Researcher: The target is a pyridoxamine 5'-phosphate oxidase N-terminal domain-containing protein from Actinomycetota. Its site consists mostly of strands, with adjoining loops and part of a helix. The binder is an antibody Fv.

Target: MLTVTDEFMAFWQERHLCTLTTVRPTGTPHVVPVGATLDLAAGVARVITSGGSAKVRHIRSAGTTPAALCQVDGRRWSTVEGVARILDDPESVADAVRRYTERYKPPRPNPERVVIEIAITRVLGTVR

Starting design: VH: QVQLVQSGAEVKKPGSSVKVSCKASGGNFDHLVLSWVRQAPGQGLEYLGWILPRVGYTKYNEKFKGRVTITADKSTSTAYMELSSLRSEDTAVYYCARPINLNPFLPDNRSYWGQGTMVTVSS VL: DVVMTQSPLSLPVTLGQPASISCRSSQSLVDENGETLLYWFQQRPGQSPRRLIYKASNRDSGVPDRFSGSGSGTDFTLKISRVEAEDVGVYYCMQSIDDEYTFGQGTKLEIK

Here is the predicted structure of the unmutated complex.
Amino acid sequence: MLTVTDEFMAFWQERHLCTLTTVRPTGTPHVVPVGATLDLAAGVARVITSGGSAKVRHIRSAGTTPAALCQVDGRRWSTVEGVARILDDPESVADAVRRYTERYKPPRPNPERVVIEIAITRVLGTVR
Amino acid sequence: QVQLVQSGAEVKKPGSSVKVSCKASGGNFDHLVLSWVRQAPGQGLEYLGWILPRVGYTKYNEKFKGRVTITADKSTSTAYMELSSLRSEDTAVYYCARPINLNPFLPDNRSYWGQGTMVTVSS
Amino acid sequence: DVVMTQSPLSLPVTLGQPASISCRSSQSLVDENGETLLYWFQQRPGQSPRRLIYKASNRDSGVPDRFSGSGSGTDFTLKISRVEAEDVGVYYCMQSIDDEYTFGQGTKLEIK
């Protein structure tokens, strides 16, 4: 069964913005604030964003690429690392929007919305 | 429990390619980060690379850059390792394995190894 | 690149006596969580490798308690408190820092 703590689950359910780190085509880091949701059953994190954004272009140019999400609240911090891909089919977007809405608020309408899906391979932090 | 079953032994000529298969059963294939490790006769273990089947992402040992291709077919729960431009020093037993669990949300921490596939490269 | 160095490479041991295998890494194997990413494998003659120890000191299920791992940072030891005939084989340490693997050269344990 799952090996994560109740504290980990609670921290990722609380409203916290995360930083998303992705890799530019040049190999340098790109870091921006995002909202994110975890799906433990599928082992992924999801970020909704605009399809024209730099982070989406970076991931699309590579097909898949390493990525990390970090959230910090004082002494509590948690990072999930993994491999990102872009999903743009309507079902994936709708599911990600629903999950985002549950954690945060309904997002503004965005016909260019896509999902950054991160298949998680590592968890770090004081909360894990 | 996960079981890893590999394809049979192969004899190849120098300059050719070999593709070894590894069928996984008993677990969720999407969550198995599957690695390939080889062992030349009388020698130690050498990591080649791994694949994350959910997204098809791979990592390769730099030593084998350009010669190794690792793929996965989710519909058959099978991973493949292809080694090209074979040389006699590529003669080895090739293992598919999950030496460690890289998925932090899976409780199954067990190590899984296939039975190995002997690949002999000779003229 | 992380280099893993084992010693000795050959280890003859009398049945019932202790054995100790050393493994050294070229860099620290401690991650941000304080976990030590060092593993020990046993390969009996003609068999696939079997993991004995994960994260430096934790025995896998089914591994006899005569096996123990210790160490931190860059220096690690696998100990067998009383060697049995079934312990014959080659022992490998492995690191997983940065999610790629490097094995030590192996230590061949033989009786006598």

How do they meet?

Modeller: All structures and binding outcomes here are computed predictions, not measurements. Numbering is sequential along each chain; H: and L: mark the binder's heavy and light chains, and target residues have no prefix. In CDR-H3, H:F105 lies among the hydrophobic V4, F8, L40, I120 and V123. CDR-H2 covers V83, while CDR-L1 meets the target's C-terminal stretch. Each mutant is compared with its parent, the best design so far.

Researcher: What do H:R54K and L:D98M do?

Modeller: The mutant ranks worse. H:R54 rests against V44 and forms a salt bridge with E117, whereas L:D98 only grazes R122. The shorter lysine may reach E117 less well, but the mutant cannot be placed reliably, and either substitution could be responsible.

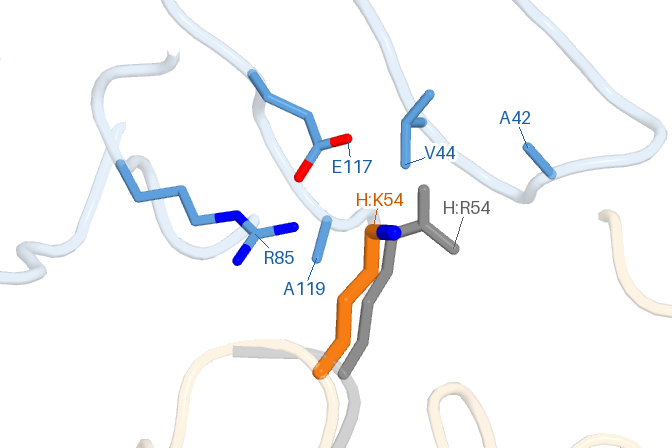
H:R54K is shown near A42, V44, R85 and E117, with the old side chain gray, the new one orange and target residues blue. Dashes in these pictures mark polar contacts in a single prediction; the discussion ignores those that don't recur across predictions.

Researcher: And H:P99L with H:N101Q?

Modeller: Predicted affinity increases greatly, and this becomes the parent. Neither position touches the target steadily, before or after. Nearby, however, H:N103 gains hydrogen bonds to the G43 and I120 backbones and H:L102 meets T121, while the hydrogen bonds from H:H31 to A42 and H:P104 to T3 disappear. The pair probably reshapes CDR-H3.

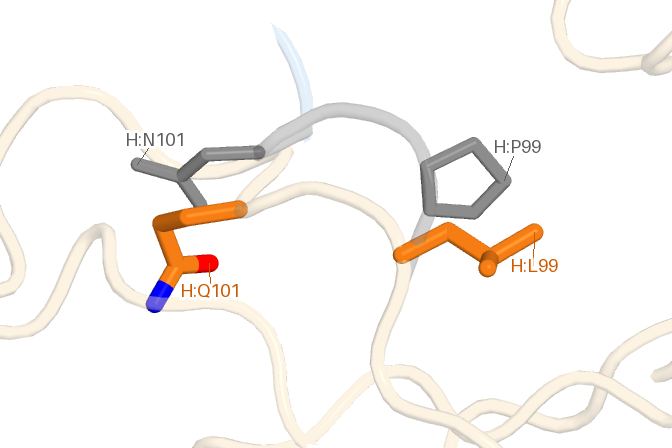
H:P99L and H:N101Q are shown, with no target residue close enough to draw.

Researcher: What about H:R54D with H:L102Y?

Modeller: This mutant is predicted to bind far more weakly. Its placement is uncertain, so the new contacts are unknown. Aspartate could repel E117, which arginine attracts, and tyrosine may be too bulky for leucine's place against T121.

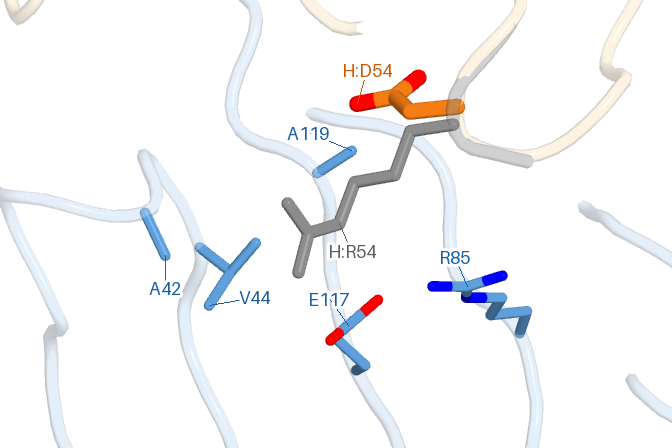
H:R54D is shown near V44, R85 and E117.

Researcher: How do H:N103I and H:L106E fare?

Modeller: They are predicted to impair binding. Isoleucine cannot make asparagine's side-chain hydrogen bonds and only brushes I120. Glutamate loses leucine's light contact with L40 through G43. Either loss may contribute, despite new packing by H:P104.

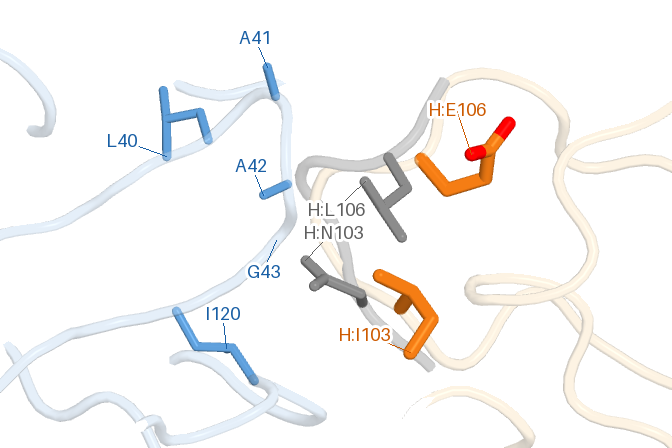
H:N103I and H:L106E appear with L40, A41, A42, G43 and I120.

Researcher: And H:R54N with H:L102F?

Modeller: That ranks far worse. Neutral asparagine cannot keep the E117 salt bridge, and phenylalanine may crowd T121. With no dependable model of this complex, both explanations are tentative.

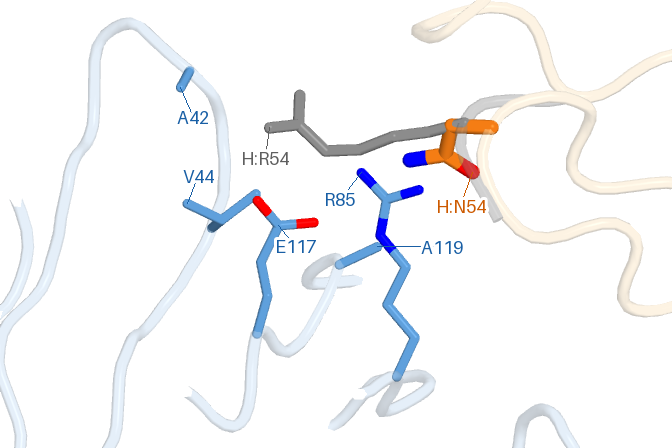
H:R54N is shown near V44, R85 and E117.

Researcher: What does H:F105L do alone?

Modeller: It is predicted to improve binding and is carried forward. Leucine keeps F8, L40 and I120, and trades V123 for G43. H:P104 regains its backbone hydrogen bond to T3 and meets R122. The smaller hydrophobic side chain may let the loop settle more closely.

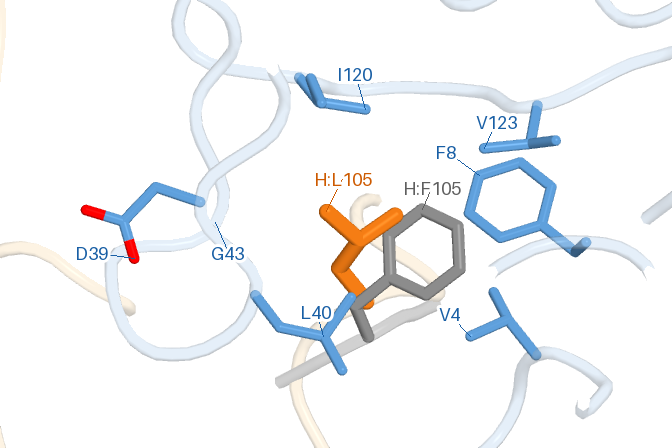
H:F105L appears among F8, L40, G43, I120 and V123.

Researcher: What about H:T58R with H:L105F?

Modeller: Predicted affinity decreases sharply. Phenylalanine reaches V4 and V123 but leaves G43, and H:P104 loses its T3 and R122 contacts. Reversing the previous substitution probably explains part of the drop. Position H:58 has no steady contact in either form, so its share is unclear.

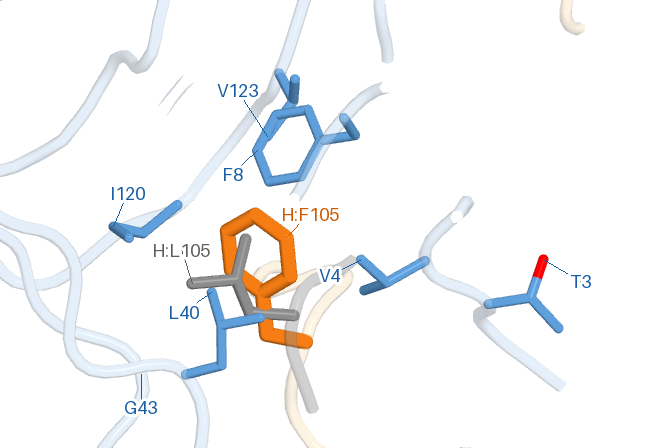
H:L105F appears with T3, V4, F8, L40, I120 and V123.

Researcher: And H:N103L by itself?

Modeller: It ranks far worse. Leucine rests on T121 and gives up the hydrogen bonds to G43 and I120, while CDR-H2 loses some packing. This lone substitution suggests that the target backbone here needs a polar partner, which a hydrocarbon of similar size cannot replace.

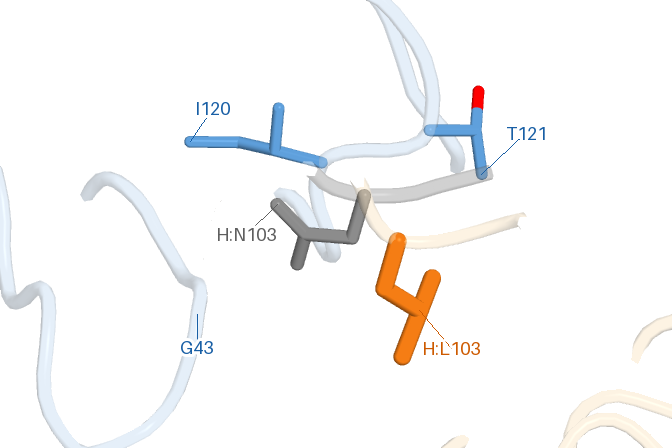
H:N103L is shown beside G43, I120 and T121.

Researcher: What happens when H:N103I accompanies H:L105F?

Modeller: Binding is predicted to be much weaker. Isoleucine merely skims I120, without asparagine's hydrogen bonds. Phenylalanine adds V4 and V123, but H:P104 loses its bond to T3. Extra hydrophobic contact apparently does not compensate for lost hydrogen bonding.

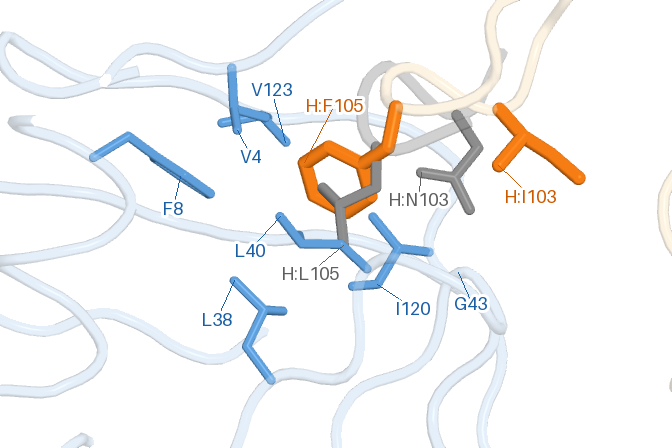
H:N103I and H:L105F appear with V4, F8, L40, G43, I120 and V123.

Researcher: How about H:V33S with H:P53V?

Modeller: This mutant ranks better and becomes the parent. Neither position has a steady target contact before or after, and H:Y57 loses its packing on P66, so the contacts do not explain the gain. An effect on the shape of CDR-H1 or CDR-H2 is possible.

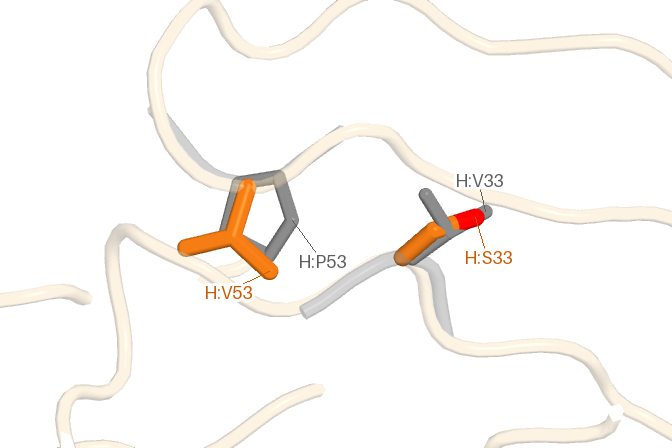
H:V33S and H:P53V are shown, with no target residue near enough to include.

Researcher: What does L:D98G do?

Modeller: Predicted affinity is about the same, so the parent stays. Neither aspartate nor glycine engages the target steadily. The neighbouring L:D99 loses its salt bridge with R122, at no apparent cost.

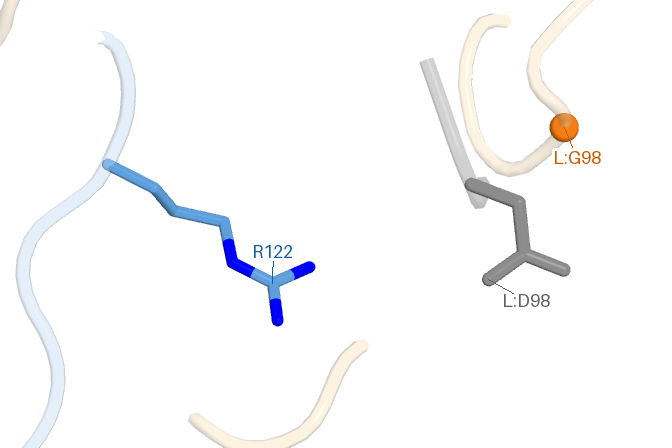
L:D98G is shown near R122.

Researcher: And H:L105Y?

Modeller: It is predicted to bind more weakly. Tyrosine keeps F8 and L40 but exchanges G43 and I120 for V123 and R128, hydrogen bonding to the R128 backbone. H:P104 again loses T3 and R122. As with phenylalanine, the ring may keep the loop from seating well.

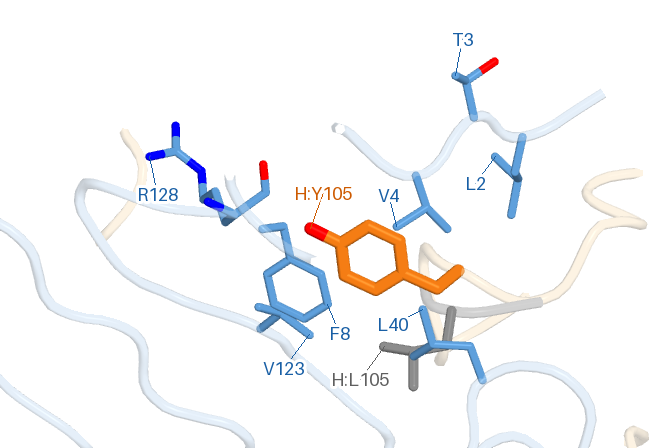
H:L105Y appears with T3, F8, L40, V123 and R128.

Researcher: What about H:L106S?

Modeller: The substitution is predicted to impair binding. Leucine lies against G43, whereas serine makes no lasting contact, and H:L105 also comes away from G43. H:L106 may therefore both cover this edge of the site and position its neighbour.

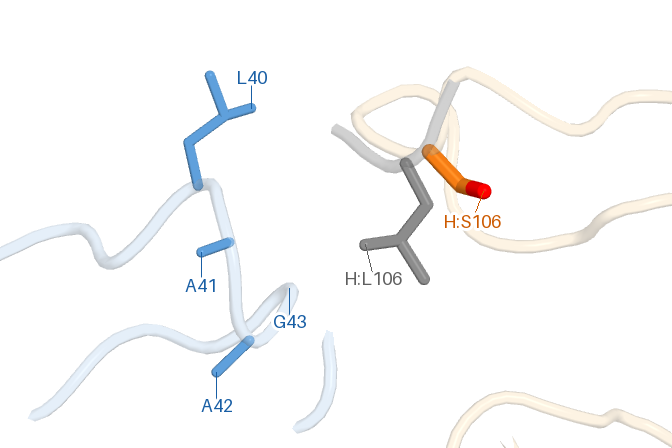
H:L106S is shown beside L40, A41, A42 and G43.

Researcher: How does H:H31F fare?

Modeller: It ranks about level with the parent and is not kept. Histidine brushes A41 and A42, while phenylalanine sits against A42. Covering so small a side chain seems to offer little.

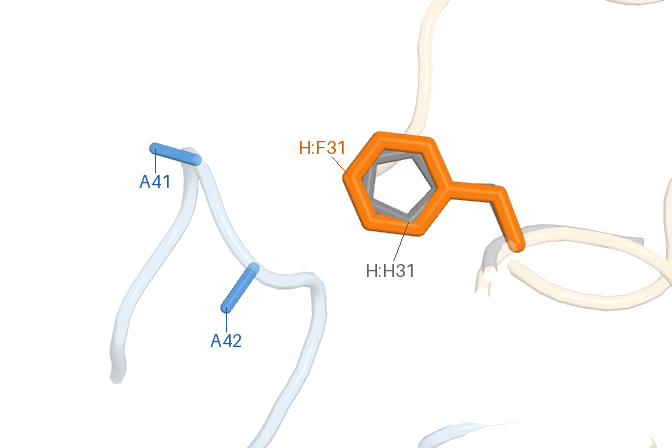
H:H31F is shown beside A41 and A42.

Researcher: And H:I100V with H:Q101N?

Modeller: Predicted binding is essentially unchanged, and the parent stays. Neither position contacts the target steadily in either form. Since restoring H:N101 is tolerated, H:P99L may account for the earlier large gain, although no mutant isolates it.

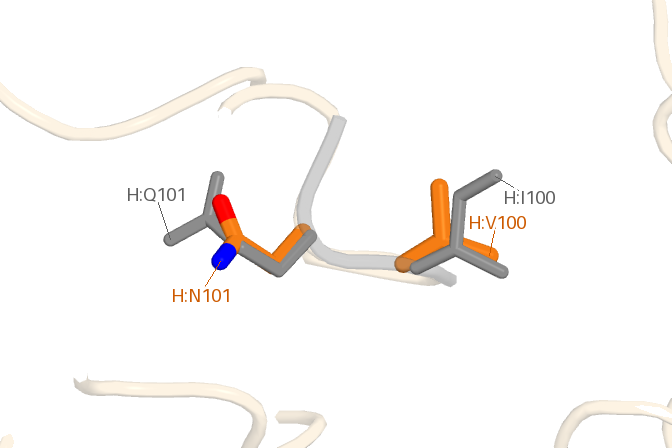
H:I100V and H:Q101N are shown, with no target residue within drawing range.

Researcher: What do H:N103I and H:L105F do in the current parent?

Modeller: They rank far worse here too. Isoleucine now touches G43, but the hydrogen bonds to G43 and I120 vanish, as does the bond from H:P104 to T3. Phenylalanine again reaches V4 and V123. The substitutions at H:33 and H:53 evidently do not rescue this pair.

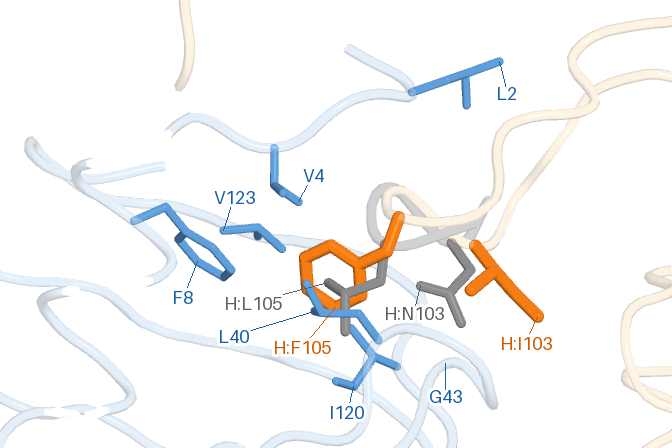
H:N103I and H:L105F appear with L2, V4, F8, L40, G43, I120 and V123.

Researcher: What about L:D99S?

Modeller: Predicted affinity hardly moves, and the substitution is not kept. Serine gives up aspartate's salt bridge with R122 and makes no steady contact in its place. That bridge seems dispensable, perhaps because water solvates the separated charges about as well.

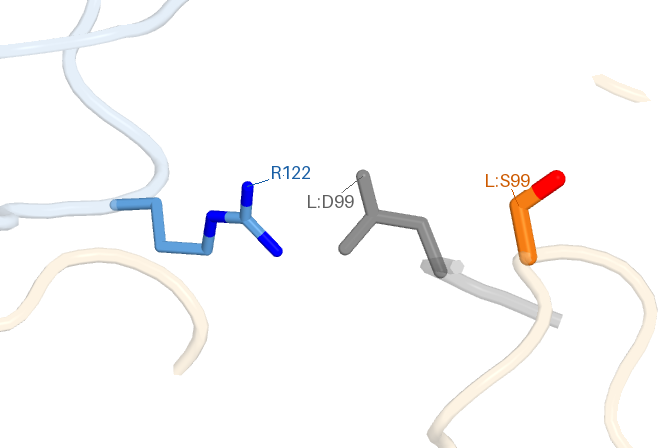
L:D99S is shown near R122.

Researcher: Which design is best overall?

Modeller: The one carrying H:V33S, H:P53V, H:P99L, H:N101Q and H:F105L, with the light chain unchanged. It ranks far better than the start, and its interface is predicted with confidence.

Final design: VH: QVQLVQSGAEVKKPGSSVKVSCKASGGNFDHLSLSWVRQAPGQGLEYLGWILVRVGYTKYNEKFKGRVTITADKSTSTAYMELSSLRSEDTAVYYCARLIQLNPLLPDNRSYWGQGTMVTVSS VL: DVVMTQSPLSLPVTLGQPASISCRSSQSLVDENGETLLYWFQQRPGQSPRRLIYKASNRDSGVPDRFSGSGSGTDFTLKISRVEAEDVGVYYCMQSIDDEYTFGQGTKLEIK

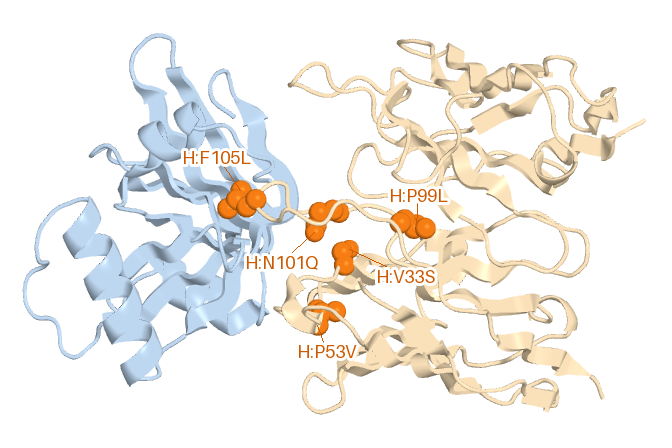
The whole final complex is shown with the target pale blue, the binder pale orange and side chains that differ from the start as orange spheres.

Researcher: What does this target want from a binder?

Modeller: The predictions favor an interface centred on CDR-H3. Asparagine at H:103 hydrogen bonds to the G43 and I120 backbones, and the backbone of H:P104 bonds to T3. Leucine at H:105 fits against F8, L40 and I120, and leucine at H:106 covers G43. On the flanks, CDR-H2 packs over V83 and L:N33 hydrogen bonds to V123 and R128.

They also favor keeping arginine at H:54 opposite E117 and leucine at H:102 against T121, though that evidence comes only from paired substitutions. Loop positions without direct contact deserve attention, since the pairs at H:99 and H:101 and at H:33 and H:53 both improve predicted binding. Extra packing on A42 and the R122 salt bridge appear to matter little. The choices to avoid are aliphatic side chains at H:103, aromatic rings at H:105, and serine or possibly other polar residues at H:106.